# Side-chain changes in an antibody Fv against a CsbD family protein

The target was a CsbD family protein from Chloroflexota: MADHSLRDRIQGDWKQLSGSVHHEWSKLTRDDVGQIKGNVEILAGKIQERYSVTEAEASKQIEQWISTFQAYKAKQTNSDPSSES

The starting Fv, numbered sequentially along each chain, was: VH: DVQLQESGPSLVKPSQTLSLTCSVTGDSITNQFWSWIRKFPGNRLEYMGYVDVDGSAEYNPSLKSRISITRDTSKNQYYLDLNSVTTEDTATYYCANGKGDYWGQGTLVTVSA VL: DIVLTQSPATLSVTPGNSVSLSCRASQSVDFALHWYQQKSHESPRLLIKYASTRVSGIPSRFRGRGRGTRFRLSINSVETEDFGMYFCQQFFDDIYTFGGGTKLEIK

This is the structural model for those sequences.
């Protein structure tokens, strides 16, 4: 499972992350993505349901995605406007 | 591995409907969303839209009044219909999966009288 | 809609030299940006995912960087097989957009 700060970053940066969730998990529908609203447990649940995988595997996929997408930097971008676009 | 292949006419007259088929092998089309993209003679690429896993579609606003993307899950195919074409619709048309890591070979469609 | 502006439009280079291609977005796309290569008579080929992650099999001379609105693709020591078109593409919005492309050609 991702560290405890991952939940805060996903929730805080959801507008920035939601657009790429449909791209990353292309078996989810737009309606599925709309229901997540930054809740990592709902995201994991949608992945488990649509991909027929375990909770452990869904969590692993989310951690790998966040690592690639660098979502853990969200706290720094909220406190330093110059590091954003 | 996933393979995509476009098929359809290479020449369409102005005001007619351009209709293309993408045949998908190596995966079920119900397993992700699927896109149409075109490349104009100036090397400009345009994302046209996609059909989602539930069969709904989303379109580029620039095409919304003229475009339809549909699928047939029993044939593992999805389709492009572009209505009321003009010579400006001359392009190479590609089908691709949602992530963009698999593309068809592309098919040139010329719109000419 | 998100406009991607690529520069330069054409880049002439002698094989062995290094180049950098620019892509600017009209609004932040965070890391949601891909780079594609398209050689003559071929389909686009995904090179770099999420601004900086090379696709498996892509040579290490290709490097992507950037976040937000400013992105670059670097090609160190250009090889003859690298000539062709390069496109950036955003997937921040559900309807993707592409940059106008940079043509990499032999000097």
């Amino acid at each position: 499972m991702a560290d405890h700060s991952l939940r805060d970053r996903i929730q805080g940066d959801w507008k920035q992350l939601s657009g790429s969730v449909h791209h990353e998990w292309s078996k989810l529908t737009r309606d599925d993505v709309g229901q997540i609203k930054g809740n990592v447990e709902i995201l994991a649940g949608k992945i488990q349901e649509r991909y027929s995988v375990t909770e452990a595997e869904a969590s692993k996929q989310i951690e790998q995605w966040i690592s690639t997408f660098q979502a853990y930097k969200a706290k720094q971008t909220n406190s330093d406007p110059s590091s954003e676009s | 591995d996933v393979q995509l292949q476009e098929s359809g006419p290479s020449l369409v007259k102005p005001s007619q409907t351009l209709s293309l088929t993408c045949s998908v092998t190596g995966d079920s089309i119900t397993n992700q969303f699927w896109s149409w993209i075109r490349k104009f003679p100036g090397n400009r690429l345009e994302y046209m839209g996609y059909v989602d896993v539930d069969g709904s579609a989303e379109y580029n606003p620039s095409l919304k009044s003229r475009i339809s993307i549909t699928r047939d899950t029993s044939k593992n195919q999805y389709y492009l219909d572009l209505n009321s074409v003009t010579t400006e619709d001359t392009a190479t048309y590609y089908c691709a999966n949602g992530k963009g890591d698999y593309w068809g070979q592309g098919t040139l469609v010329t719109v000419s009288a | 809609d998100i406009v991607l502006t690529q520069s330069p439009a054409t880049l002439s280079v002698t094989p062995g030299n290094s180049v950098s291609l620019s892509c600017r977005a009209s609004q932040s796309v965070d890391f949601a940006l891909h780079w594609y290569q398209q050689k003559s008579h071929e389909s686009p080929r995904l090179l770099i995912k999420y601004a900086s992650t090379r696709v498996s099999g892509i040579p290490s001379r290709f490097r992507g960087r950037g976040r937000g609105t400013r992105f670059r693709l670097s090609i160190n020591s250009v090889e003859t097989e690298d000539f062709g078109m390069y496109f950036c593409q955003q997937f921040f919005d559900d309807i993707y957009t592409f940059g106008g492309g940079t043509k990499l050609e032999i000097k």

None of these binders was made or assayed, so every structure and binding effect here is a prediction.

## The heavy-chain loops and the light-chain rim

The first design made heavy Q32E and heavy F33Y in the starting Fv, the initial reference. Both old residues lay against target S26, and heavy F33 also touched target H22 and shared a backbone hydrogen bond with target S26. Carrying these changes, the binder was predicted to attach less firmly. No reliable pose emerged, so there were no contacts to explain why.

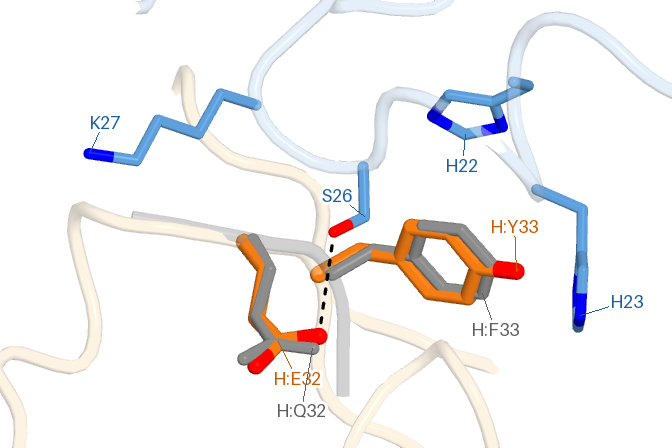
Heavy F33Y and Q32E near target H22, S26 and K27, with old side chains gray, new ones orange and target residues blue. Only one of the repeated predictions is pictured each time, with dashes for its possible hydrogen bonds; the text goes by what most predictions agree on, which may be fewer bonds.

Next came heavy D54K and light Y50F. The aspartate had rested on target T29, while the tyrosine hydrogen-bonded to target E24 and touched target T68 and F69. Our model estimated that the pair diminished binding. The pose shifted, putting the phenylalanine against target H23 and the lysine near the likewise positive target R50. Either the missing hydroxyl or the repulsion could have been responsible.

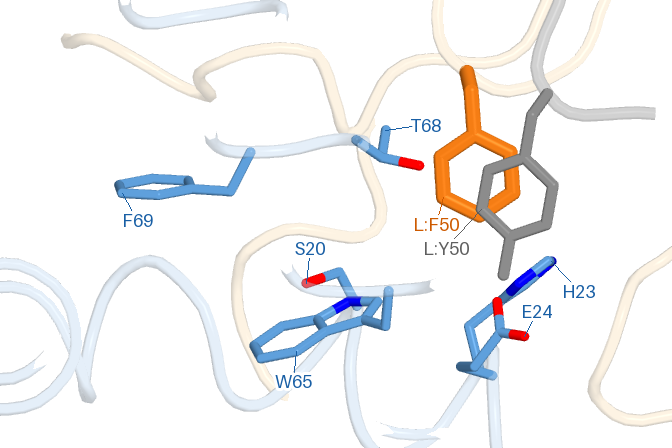
Light Y50F among target H23, E24, T68 and F69.

Heavy D54I and light F92V replaced residues touching target T29 and Q16, respectively. Following these changes, the modelled complex was about equally stable, and the reference stayed. The isoleucine still met target T29, and the valine made a backbone hydrogen bond with target G19. Neither original side chain seemed essential.

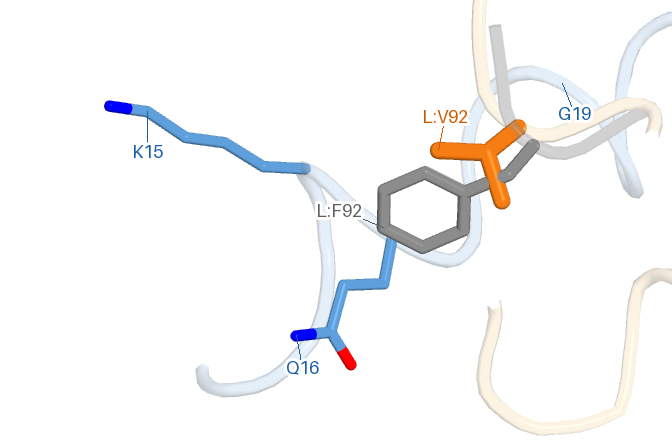
Light F92V near target K15, Q16 and G19, with the old binder laid onto the new pose.

Light A51I and light T53I altered CDR-L2, where the alanine had no consistent contact and the threonine only grazed target T68. Swapped into the reference, they boosted predicted binding, and this design became the new reference. Light I51 packed against target Y72 and light I53 against target T68, while light F31 gained target L17, W65 and T68. The larger nonpolar side chains probably covered this aromatic-rich helical surface better, though their separate shares were unknown.

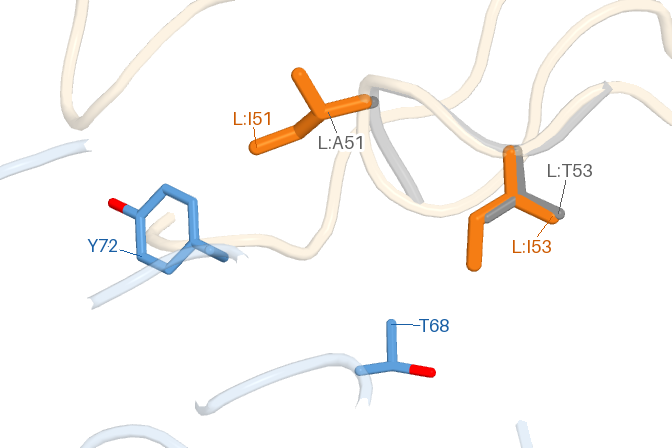
Light A51I and T53I beside target T68 and Y72, with the old binder laid onto the new pose.

Heavy Q32R and light I53M changed the residues lying on target S26 and T68. This variant was computed to be a worse binder than the reference. The methionine kept the contact with target T68, and the arginine extended from target S26 to K27. Bringing two positive charges together was a plausible cost, as was exchanging a branched side chain for a more flexible one.

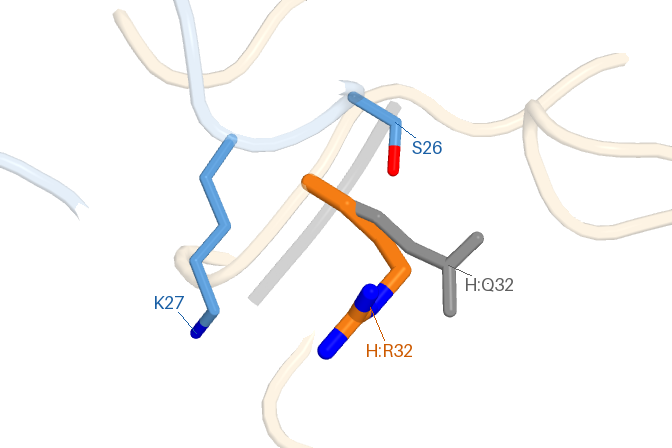
Heavy Q32R beside target S26 and K27.

## Around target H22, H23 and R30

Heavy V53I was paired with light Y96A. The valine had touched target K27, and the tyrosine both packed against and hydrogen-bonded to target H23. With this pair, the binder was expected to attach far less firmly. The isoleucine added target T29, but the alanine made no lasting contact, and the hydrogen bonds from light H34 to target H23 and heavy K99 to target E24 disappeared. Removing the ring may have loosened the whole polar cluster.

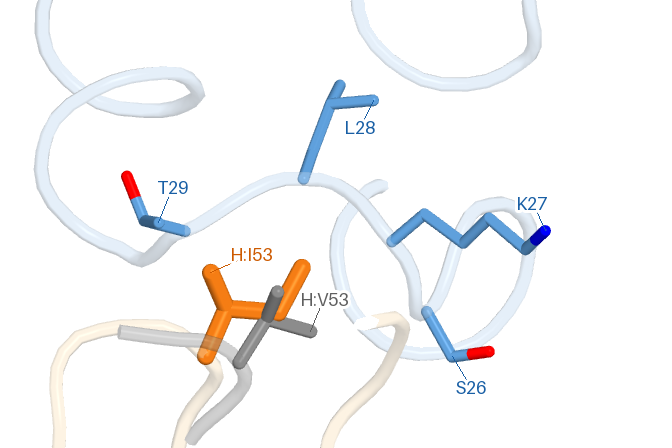
Heavy V53I along target S26, K27, L28 and T29.

Heavy Y50W and light Y50V replaced a tyrosine in each chain. The heavy one had leaned on target H22, while the light one bonded to target E24 and touched target T68. Our model estimated that binding fell sharply. The tryptophan reached target H22 and R30, but the valine had no steady partner. It was probably too short to do either job of light Y50, although the bulky tryptophan could also have contributed.

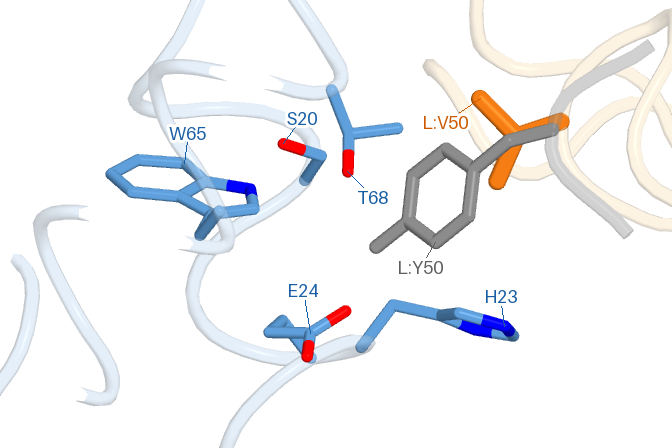
Light Y50V near target H23, E24, W65 and T68.

The next design combined heavy E58Y with light F92A. In the reference, the glutamate formed a salt bridge with target R30, and the phenylalanine only brushed target Q16 and G19. After these changes, the complex was predicted to be more stable, and both were carried forward. Heavy Y58 lay against target R30, heavy Y50 gained a hydrogen bond to it, and light A92 skimmed target G19. Aromatic rings pack well against arginine, which may have outweighed the lost salt bridge; trimming an underused phenylalanine may also have helped.

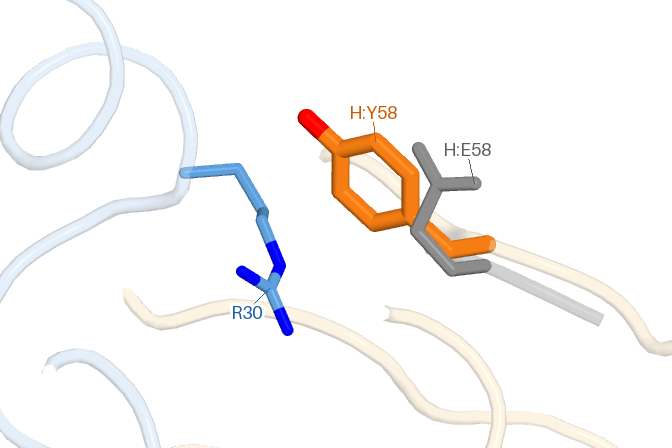
Heavy E58Y beside target R30.

Light F91M and light D94Y replaced a ring resting on target S20 and H23 and an aspartate salt-bridged to target R30. Placed in the reference, they left predicted binding about the same and were not kept. The methionine stayed on target S20, adding a backbone hydrogen bond, and the tyrosine spread over target S18, H22, R30 and V33. Broader packing apparently balanced the polar contacts lost.

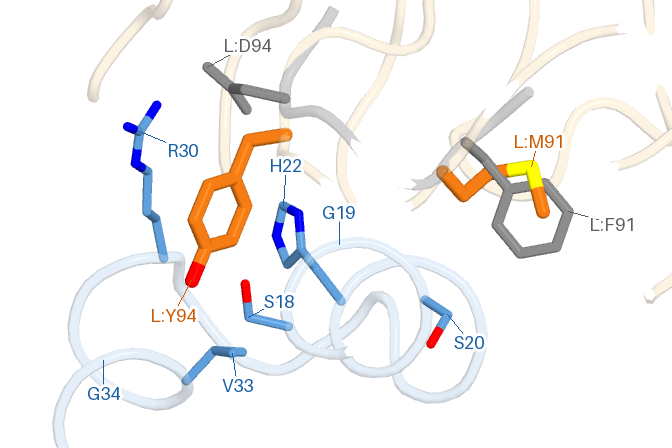
Light D94Y and F91M among target S18, S20, H22, R30 and V33.

Heavy G98R and light Y96G both bordered target H23, which the glycine had grazed and the tyrosine had hydrogen-bonded. The variant was a far worse predicted binder than the reference. Its pose was too uncertain to read contacts from. Crowding by the arginine was one possibility, and loss of the light Y96 ring, as with alanine earlier, was another.

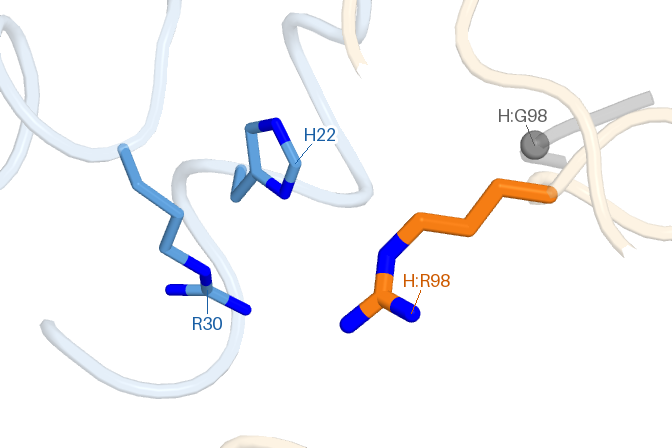
Heavy G98R near target H22 and R30, with the variant laid onto the earlier design's pose.

## The target's S26 loop and neighbouring helices

Heavy Q32E returned, now with heavy D52Q. Heavy Q32 had touched target S26, while heavy D52 sat on target T29 and hydrogen-bonded to target H22 and the backbone of target R30. Carrying both, the binder was predicted to attach more firmly, and it became the reference. Heavy E32 added a hydrogen bond to target S26, and heavy Q52 kept the aspartate's contacts while also packing against target R30. The gain probably came from extending an intact network. It also cast suspicion on heavy F33Y in the first design, though the backgrounds differed.

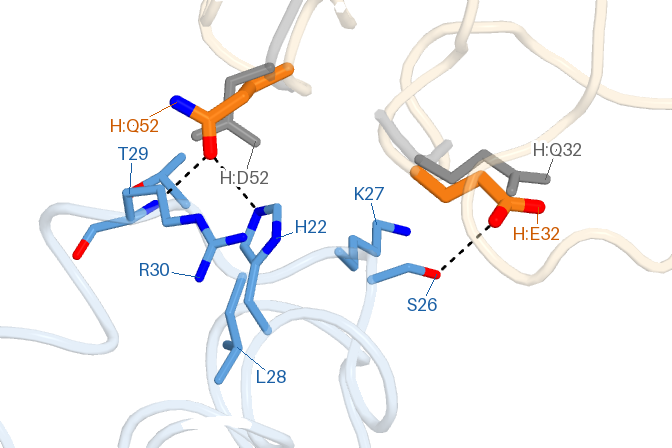
Heavy D52Q and Q32E around target H22, S26, T29 and R30.

Heavy D54L and light D30H replaced aspartates touching target T29 and Q16, respectively. Our model estimated that they greatly diminished binding. Both new residues kept those partners, but light Y96 switched its hydrogen bonding from target H23 to target H22 and R30, and light G68 lost its backbone bond to target Q76. These contacts did not readily explain so large a drop.

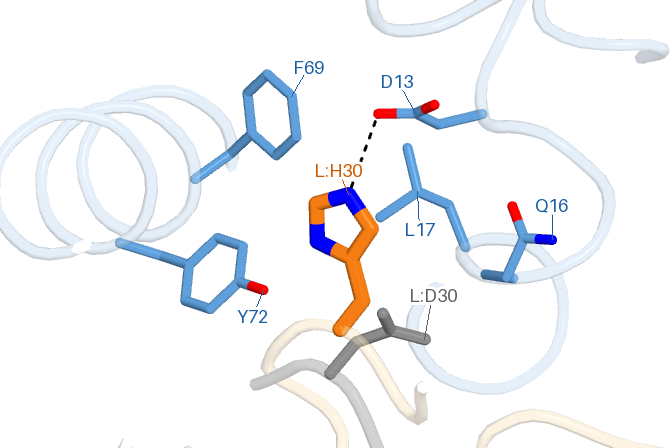
Light D30H near target D13, Q16, L17 and Y72.

Light F31L and light A32Q changed neighbours in CDR-L1. The phenylalanine had nestled among target L17, S20, W65, T68, F69 and Y72, while the alanine just reached target S20. Following the changes, the computed complex was less stable. The leucine sat farther along the helix, on target F69, Y72, K73 and Q76, and the glutamine bonded to the backbone of target Q16. Light Y50 and I53 both left target T68, suggesting that the light chain had slid to a poorer fit.

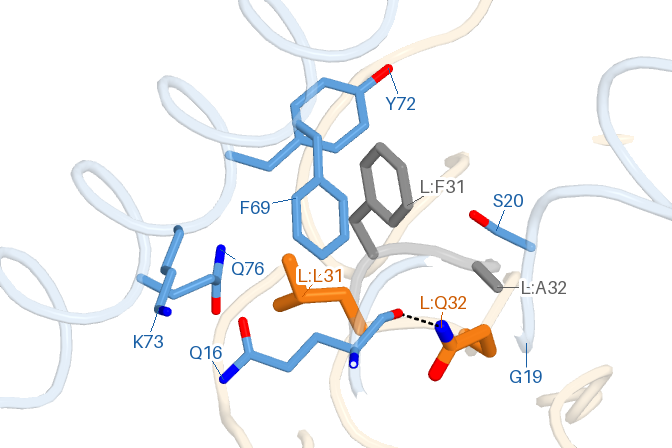
Light F31L and A32Q among target Q16, S20, F69, Y72 and Q76.

Heavy K99G came with light D94Q. The lysine had hydrogen-bonded to the backbone of target E24, and the aspartate held target R30 through a salt bridge, packing and a backbone hydrogen bond. Swapped into the reference, the pair severely impaired predicted binding. The glycine hardly reached target H23, the glutamine only grazed target R30, and light H34 lost target H23. Since light D94Y had been tolerated, the likelier causes were losing the lysine or giving up the salt bridge without compensating packing.

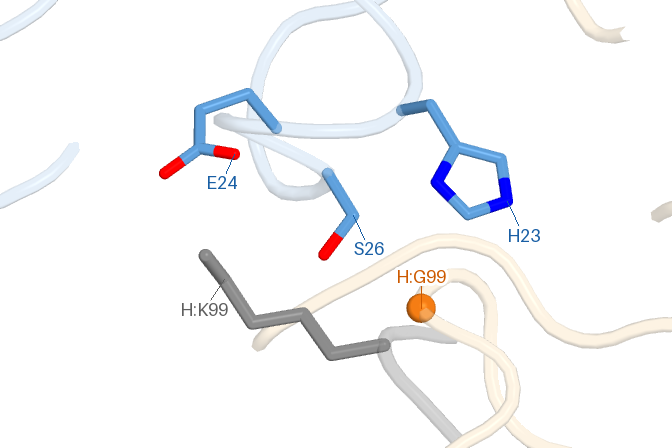
Heavy K99G near target H23, E24 and S26.

Heavy F33I and heavy Y58D replaced the ring on target H22 and S26 and the ring on target R30. This variant was modelled as a much worse binder than the reference. The isoleucine kept the packing but lost the backbone hydrogen bond with target S26, and heavy E32 lost its bond there too. The aspartate scarcely met target R30, so opposite charge seemed of little use without enough reach.

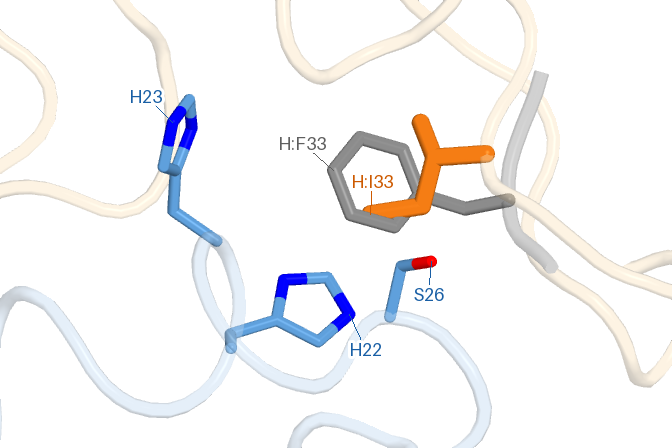
Heavy F33I beside target H22, H23 and S26.

Heavy Y50F was combined with light F31G. The tyrosine had touched target H22 and bonded to target R30, and the phenylalanine had covered the patch around target W65 and F69. With these changes, the binder was expected to hold far less firmly. Heavy F50 touched both old partners without the hydrogen bond, while light G31 merely brushed target Y72. Uncovering the hydrophobic patch was probably the larger cost, though neither change was tried alone.

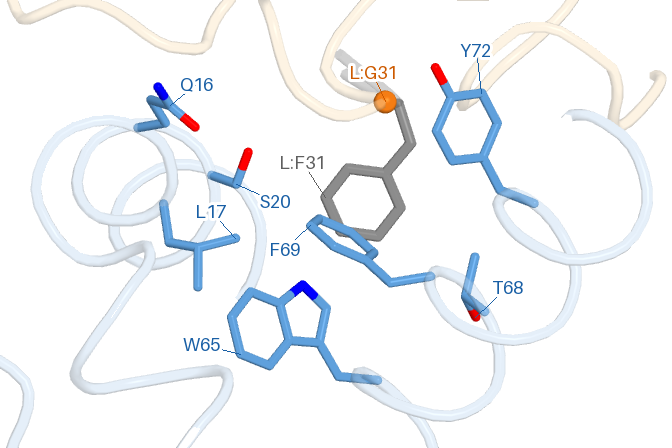
Light F31G among target L17, S20, W65, T68, F69 and Y72.

Light D30E and light Y96W enlarged the residue on target Q16 and the one hydrogen-bonded to target H23. Our model estimated that they weakened binding. The glutamate gained hydrogen bonds to target Y72 and a salt bridge with target K73, but approached the negative target D13. The tryptophan touched target H23 without bonding, and the bonds from heavy Y50 to target R30 and heavy Q52 to target H22 vanished. Repulsion or a disturbed centre may have outweighed the gains at the rim.

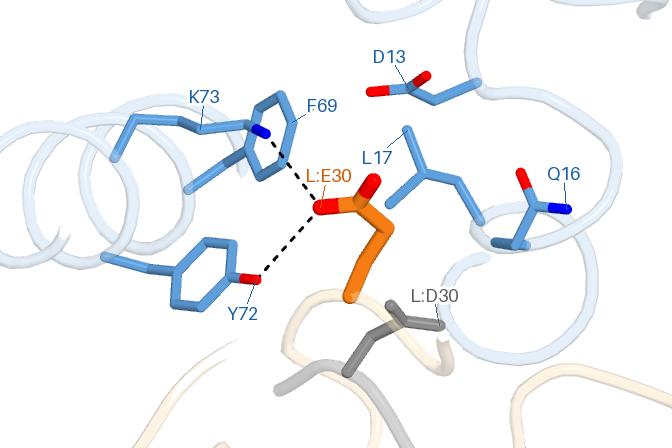
Light D30E near target D13, Q16, Y72 and K73.

Heavy F33L and heavy D54E altered the ring on target H22 and S26 and the aspartate on target T29. Following this pair, the predicted complex was much less stable. The glutamate still touched target T29, but the leucine made only glancing contacts and lost the backbone bond, and heavy E32 came away from target S26. As with isoleucine, an aliphatic side chain seemed unable to seat this loop.

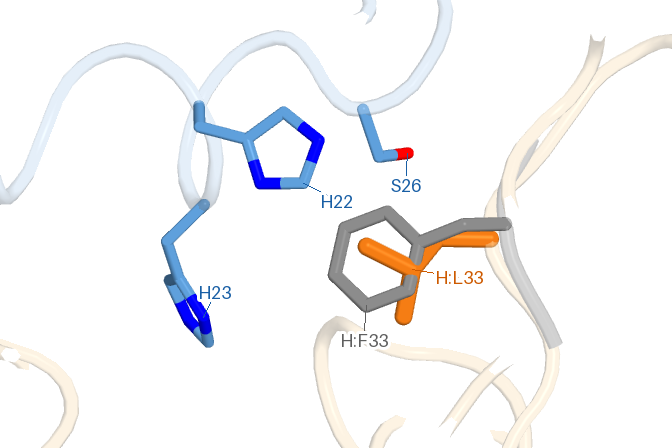
Heavy F33L beside target H22, H23 and S26.

## The whole interface

The best design carried heavy Q32E, D52Q and E58Y with light A51I, T53I and F92A. It was predicted to bind far better than the start, with a confidently modelled interface.

Its sequence was: VH: DVQLQESGPSLVKPSQTLSLTCSVTGDSITNEFWSWIRKFPGNRLEYMGYVQVDGSAYYNPSLKSRISITRDTSKNQYYLDLNSVTTEDTATYYCANGKGDYWGQGTLVTVSA VL: DIVLTQSPATLSVTPGNSVSLSCRASQSVDFALHWYQQKSHESPRLLIKYISIRVSGIPSRFRGRGRGTRFRLSINSVETEDFGMYFCQQFADDIYTFGGGTKLEIK

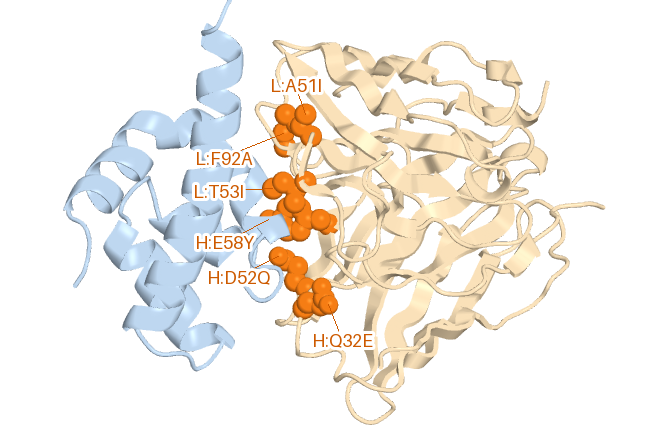
The final complex, with the target pale blue, the binder pale orange and side chains that differ from the start as orange spheres.

The predictions favored nonpolar cover for the target surface around W65, T68, F69 and Y72: phenylalanine at light 31 and isoleucines at light 51 and 53. Around target H23 and E24, they favored side chains with reach and hydrogen-bonding groups, namely light Y50, light Y96 and heavy K99, alongside the unvaried light H34.

Target S26 was best served by heavy F33, with its backbone hydrogen bond, and heavy E32. Target H22 and R30 suited a mix of aromatic packing and polar bonds from heavy Y50, Q52 and Y58 and light D94. Light 92 could be small.

The predictions argued against shrinking the contacting aromatics at light 31, 50 and 96, replacing heavy F33 even with tyrosine, and placing like charges near target D13, K27 or R50. Because changes came in pairs, these preferences remained inferences, but the favored designs added contacts while preserving the hydrogen bonds around target H22, H23 and S26.